Interviewer: The surface under this nanobody is mostly an exposed face of strands, with a helix and a few loops at its edge. It belongs to a DUF4440 domain-containing protein from Cytophagales. Here are the two starting sequences, each numbered straight through from its first residue.
Target: MKSLLIPYCTLLSFVALAQQAPSKSQQEVQHTIITVFEALSNRDSVSLRNNCTTDVRFYEYGESWTIDTLIHRAIIKNTATDFKRTNKFEFINTTIKGDVAWATYNLTSTITSNGNERVVNWNETVILLRERKQWKLAVLQSTRVGK
Starting nanobody: QVQLQESGGGLVQAGGSLRLSCAASGGTVSTYTMAWFRQAPGKAREFAAGIAPYTDSTDYEDSVKGRFTISRDNAKNTMYLQMNSLKPEDTAVYYCAAERGGYSFTAYLDVLFDYWGKGTQVTVSS
What does that surface offer a binder?

Designer: It offers two kinds of ground. One is greasy and aromatic: the target's F37, L40, F58, L70 and L140, with W65 and W122 nearby. The other is charged: E60, E63 and E124 are negative, while K77, R118 and R144 are positive. The nanobody covers it mainly with its long CDR3, helped by CDR2. The effects on binding discussed here, like the structures, come from computation and not from experiment. I call the best design so far the reference, and every swap is in the nanobody.

Interviewer: Start in CDR2 with D59E. What does this candidate do?

Designer: The predicted effect is close to nil, so the reference keeps D59. In the reference, D59 forms a salt bridge with the target's R144. E59 forms one too, and its side chain also rests against that arginine. The likely reason for the small change is that both residues carry the same negative charge.

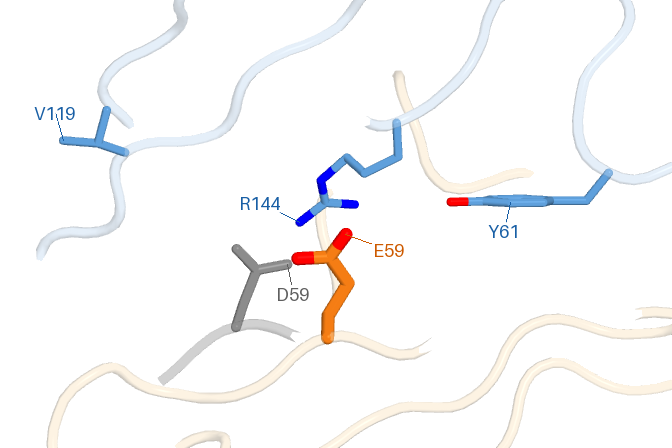
D59E in CDR2, with the target's Y61, V119 and R144. Dashes in these pictures mark polar contacts in a single prediction; the description keeps to bonds found in a majority of the models.

Interviewer: The next candidate has four swaps: Y54V and D59E in CDR2, L109W and L112T in CDR3.

Designer: It is a poorer predicted binder, and the reference stands. Y54 lies against the target's Y61, L109 against F83, and L112 against K77, where its backbone also hydrogen-bonds. The model gives no trustworthy placement for the new residues, so their contacts can't be read. Valine has no aromatic ring to offer Y61, which may contribute, but the four swaps can't be separated.

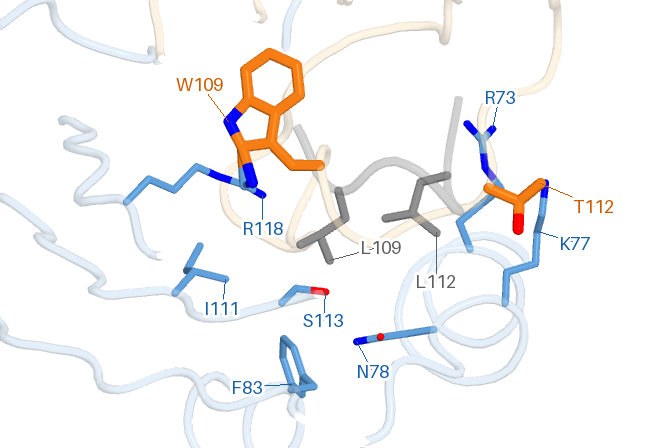
L109W and L112T in CDR3, with the target's R73, K77, N78, F83, I111, S113 and R118.

Interviewer: Now four in CDR3: G102E, Y103D, S104N and Y108M.

Designer: A predicted loss, so nothing carries forward. Before the swaps, G102 only grazes the target's E60 and Y61. Y103 rests on W65, with a backbone hydrogen bond to E60. S104 hydrogen-bonds with E60, R85, E124 and S142 and touches W122, and Y108 lies against R118 and R144. None of the replacements is placed reliably. E102 would bring a negative charge near the target's own E60, a possible cause, though the group hides which swap matters.

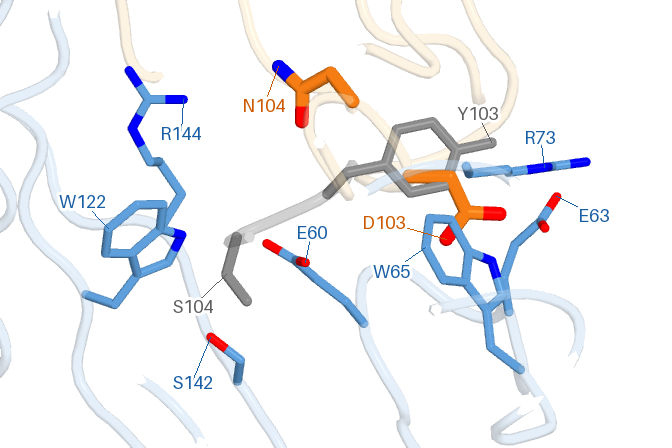
S104N and Y103D laid onto the earlier pose, with the target's E60, E63, W65, R73, W122, S142 and R144.

Interviewer: And G102P, S104K, F105K and D110G, again all in CDR3?

Designer: The modelled interaction gets weaker, and the reference is unchanged. F105 is the swap to look at: its ring sits among the target's F37, L40, F58, L70 and L140, while its backbone hydrogen-bonds to R85. A lysine there would put a positive charge on greasy ground, which probably suits it badly. D110G also removes a side chain that hydrogen-bonds to N114. The new positions are all uncertain, and no single swap can be blamed.

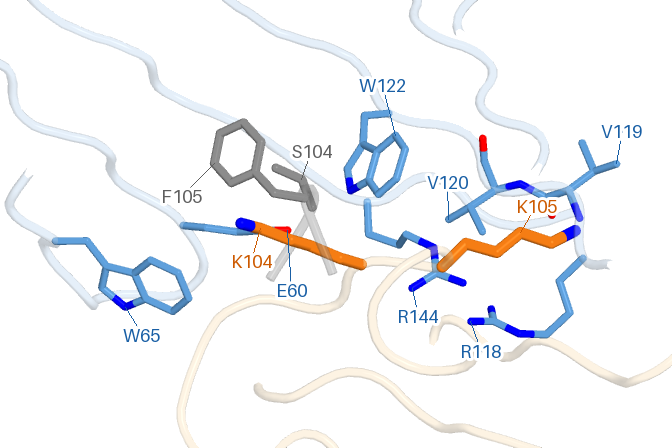
F105K and S104K laid onto the earlier pose, with the target's E60, W65, R118, V119, V120, W122 and R144.

Interviewer: The next candidate combines T58R and D59G in CDR2 with R100Y and Y103F in CDR3.

Designer: This one is a poorer predicted binder too. T58 has no steady contact to lose, but D59 pairs with the target's R144, R100 forms a salt bridge with E63, and Y103 rests on W65. The model doesn't settle where the replacements go. Glycine has no charge to offer R144, so D59G may be part of the problem, but this candidate alone can't show that.

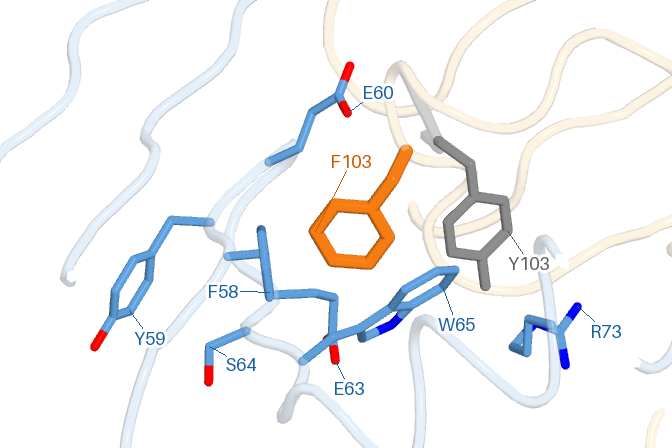
Y103F in CDR3, with the target's F58, Y59, E60, E63, S64, W65 and R73.

Interviewer: Then take D59G by itself.

Designer: The predicted effect is negative, and D59 stays. With only one swap, the loss belongs to it. The salt bridge to the target's R144 needs a charged side chain, and glycine has none. Set beside D59E, which keeps the charge and changes little, this suggests that an acid is what matters here. The pose around G59 is itself unsure.

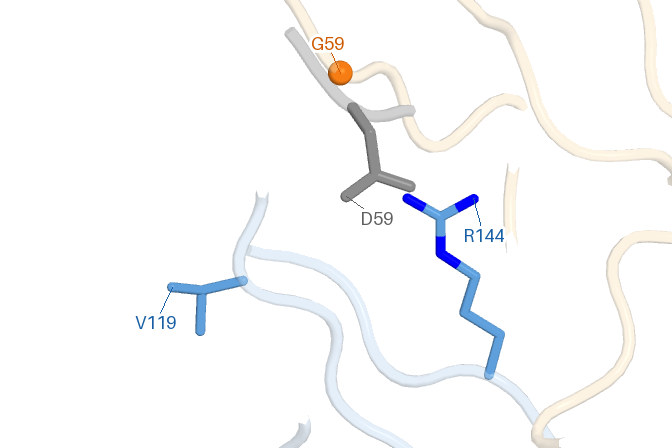
D59G in CDR2, with the target's V119 and R144.

Interviewer: Y103E, another single swap, this time in CDR3?

Designer: A predicted gain, so E103 joins the reference. Y103 rested on the target's W65, with a backbone hydrogen bond to E60. E103 instead touches Y61 and R144 and forms a salt bridge with R144. It also sits near E60, whose charge is the same as its own. My inference is that the attraction to R144 outweighs that repulsion. Nearby, Y54 now touches E63, and the backbone of R100 hydrogen-bonds to R73.

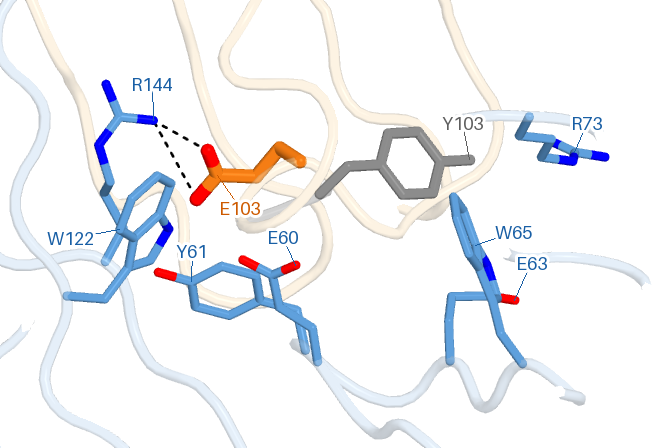
Y103E in CDR3, with the target's E60, Y61, E63, W65, R73, W122 and R144.

Interviewer: On that new reference, what does G102L do?

Designer: Almost nothing, by prediction, so G102 remains. Glycine barely meets the target's E60 and W65, whereas L102 lies against F58, E60, E63 and W65. More contact might sound like better binding, but CDR2 gives some up: A52 leaves Y61, Y54 leaves E63, and D59 no longer rests on R144. Those losses may cancel the gain.

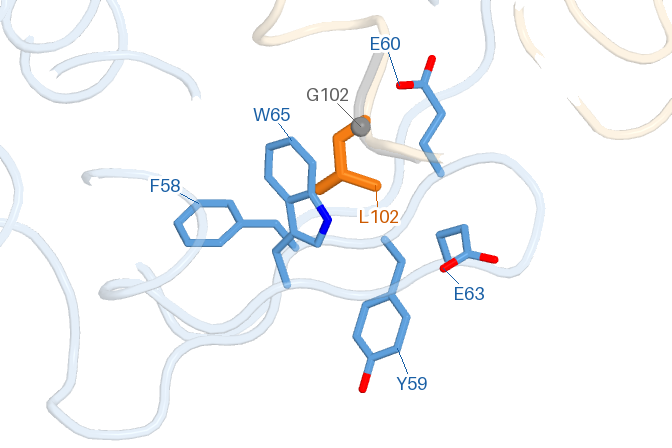
G102L in CDR3, with the target's F58, Y59, E60, E63 and W65.

Interviewer: Four together in CDR3: E99L, R100I, S104F and F105M.

Designer: It is a better predicted binder, and all four swaps enter the reference. F104 now covers the target's F58, E60, W65, L70 and L140, much of the ground F105 held before. M105 lies against F37, W122 and E124 and keeps the backbone hydrogen bond to R85. The cost is the set of hydrogen bonds from S104's side chain to E60 and S142. L99 hardly meets the target, and I100 keeps its backbone bond to R73. Greasy side chains on a greasy surface could explain the gain, but the credit belongs to the group.

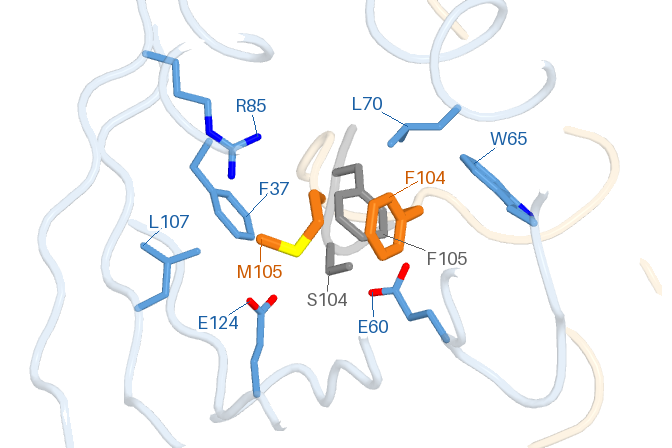
F105M and S104F in CDR3, with the target's F37, E60, W65, L70, R85, L107 and E124.

Interviewer: Next, S57E and D59E in CDR2, with I100V and A107E in CDR3.

Designer: A large predicted loss; the reference holds. A107 is small, lies against the target's V120, and hydrogen-bonds to R118 through its backbone. Glutamate is larger and charged, probably a poor match for V120. D59E made little difference when tried alone on the starting design, so it is a less likely culprit, though the reference has changed since. The new side chains have no dependable placement, and the swaps remain entangled.

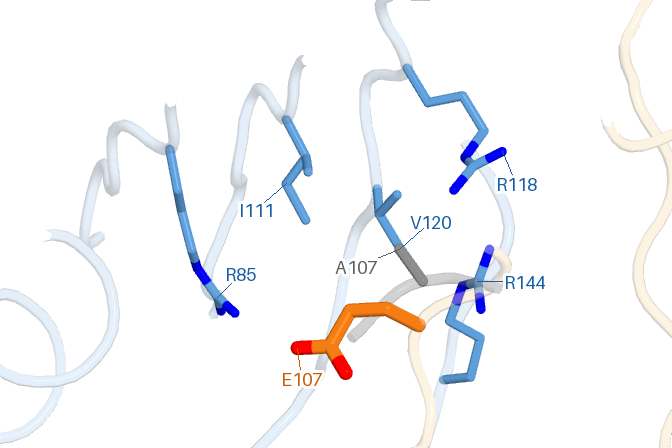
A107E laid onto the earlier pose, with the target's R85, I111, R118, V120 and R144.

Interviewer: Y108D, alone, in CDR3?

Designer: The modelled interaction gets much weaker, and Y108 stays. The tyrosine lightly touches the target's Y61, R118 and R144. An aspartate might seem welcome beside two arginines, yet the prediction goes firmly the other way. Aspartate is smaller and has no aromatic ring, so the lost ring probably costs more than the new charge returns. The model can't say where D108 settles.

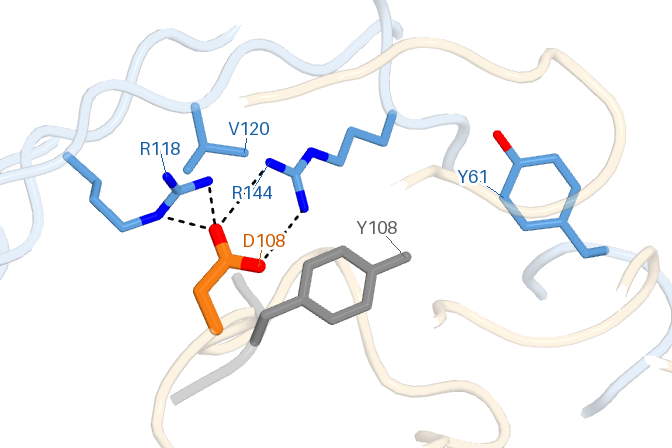
Y108D in CDR3, with the target's Y61, R118, V120 and R144.

Interviewer: What about E103F, T106I, L109I and L112G, all in CDR3?

Designer: The predicted effect is strongly negative, and none is kept. E103 pairs with the target's R144, T106 rests on A74, L109 on F83, and L112 on K77 and N78. Glycine at 112 leaves no side chain to cover K77 and N78, which may be one cause. With four swaps and no firm placement for any of them, the blame can't be divided.

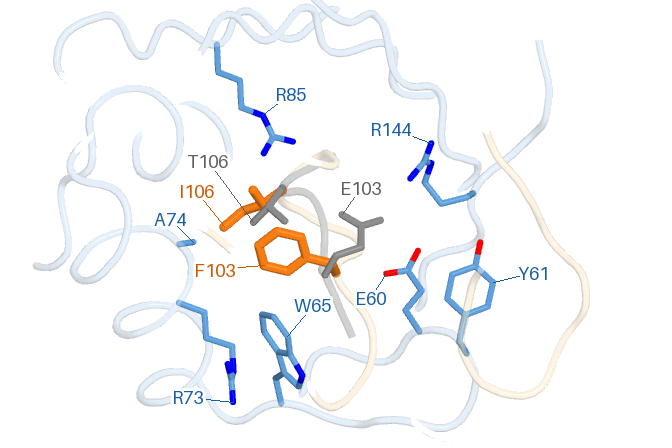
E103F and T106I in CDR3, with the target's E60, Y61, W65, R73, A74, R85 and R144.

Interviewer: Stay at that last position, with L112V alone.

Designer: A predicted gain, and V112 enters the reference. The backbone hydrogen bond moves from the target's K77 to R73, and the side chain now rests on R73. Elsewhere, A52 reaches R144, E61 touches N116, and D62 bonds backbone to backbone with E117. Against that, E103 loses its salt bridge with R144 and F104 leaves L70. Valine is slightly smaller than leucine, which may let the loop settle differently, but the mixed contacts don't fully explain the gain.

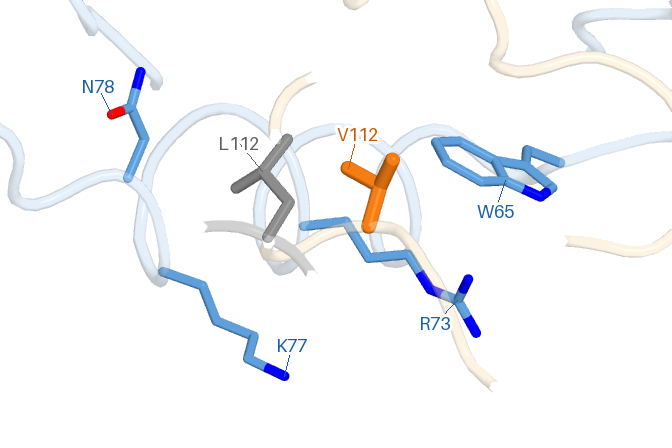
L112V in CDR3, with the target's W65, R73, K77 and N78.

Interviewer: And M105T, in the middle of CDR3?

Designer: It is a far poorer predicted binder, so M105 stays. Methionine lies against the target's F37, W122, E124 and L140. Threonine still touches F37 and W122 and keeps the backbone bond to R85, but it loses E124 and L140. E103 also gives up a hydrogen bond to W122. Threonine is shorter and more polar, which probably leaves this greasy patch poorly filled.

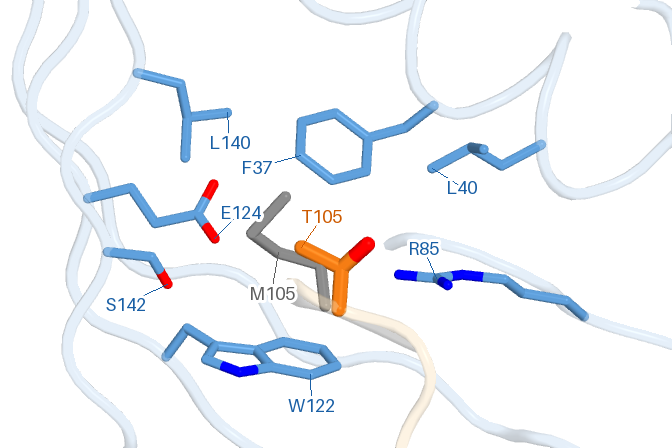
M105T in CDR3, with the target's F37, L40, R85, W122, E124, L140 and S142.

Interviewer: Back to 112, with V112P.

Designer: A large predicted loss, and valine remains. V112 rests on the target's R73 and hydrogen-bonds to it through its backbone. Proline has a much stiffer backbone, which may not suit a position whose backbone does part of the work. Its placement in the model is too uncertain to confirm this.

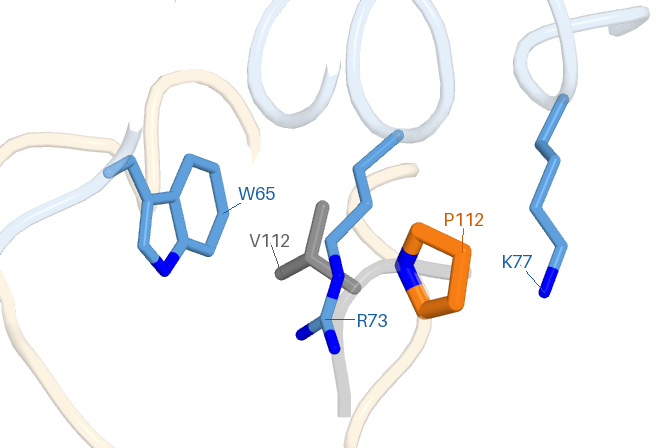
V112P laid onto the earlier pose, with the target's W65, R73 and K77.

Interviewer: Four more: A52P in CDR2, and Y108R, V111I and D114E in CDR3.

Designer: By prediction this candidate binds far less well, and the reference is untouched. A52 rests on the target's R144, V111 on K77, and D114 forms a salt bridge with R73. Y108 lies against R118 and V120 and hydrogen-bonds to R144. Y108R would put a positive charge beside two positive residues, a plausible source of trouble. Still, the swaps came together, and their poses are unclear.

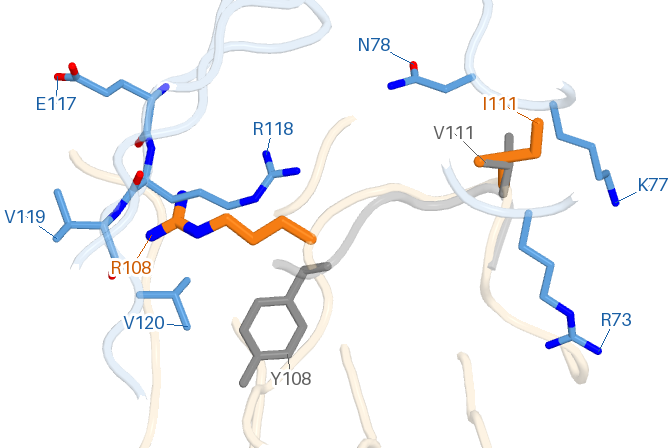
Y108R and V111I laid onto the earlier pose, with the target's R73, K77, N78, E117, R118, V119 and V120.

Interviewer: Y54K, alone in CDR2?

Designer: A predicted loss, so Y54 stays. The tyrosine lies against the target's Y61, while K54 only brushes it. E103 regains its salt bridge with R144 and a backbone bond to E60, but M105 lets go of W122 and E124. Lysine has no aromatic ring to set against Y61, which may be why the exchange is unfavorable.

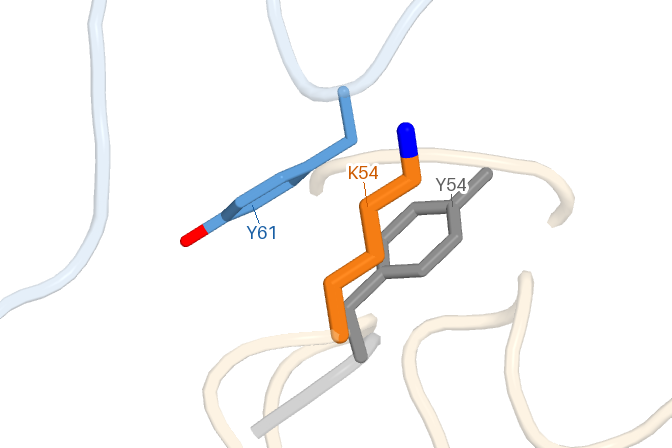
Y54K in CDR2, with the target's Y61.

Interviewer: Which design stands as the overall best, and what separates it from the start?

Designer: It is the reference set by L112V. It differs from the start by E99L, R100I, Y103E, S104F, F105M and L112V, all in CDR3, and it is a far better predicted binder. Its modelled interface earns only moderate confidence.
Final nanobody: QVQLQESGGGLVQAGGSLRLSCAASGGTVSTYTMAWFRQAPGKAREFAAGIAPYTDSTDYEDSVKGRFTISRDNAKNTMYLQMNSLKPEDTAVYYCAALIGGEFMTAYLDVVFDYWGKGTQVTVSS

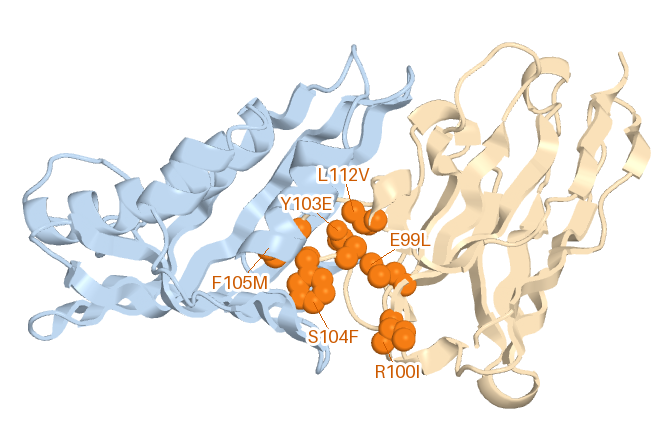
The whole final complex, target in pale blue and nanobody in pale orange, with the side chains that differ from the start as orange spheres.

Interviewer: So what does this target want from a binder?

Designer: The predictions favor greasy bulk in the middle of CDR3. Position 105 faces the target's F37, W122, E124 and L140 and does well with methionine; threonine is costly there, and lysine appears only in a losing group. Phenylalanine at 104 covers F58 and W65, though its gain was shared with three other swaps.

Around that center, particular side chains matter. Position 59 favors an acid facing R144, and glycine is a loss. Position 103 favors glutamate over the original tyrosine, although its salt bridge with R144 comes and goes between models, so that bond may not be the whole story. Positions 54 and 108 favor tyrosine: lysine weakens the first, and aspartate badly hurts the second. At 112, valine beats leucine, and proline is best avoided.

Some advice is softer. Leucine at 102 adds contact without a predicted benefit, and the glutamate at 107 was only seen in a losing group. More contact or more charge is no guarantee here: what the predictions reward is a side chain whose size and character match the patch beneath it.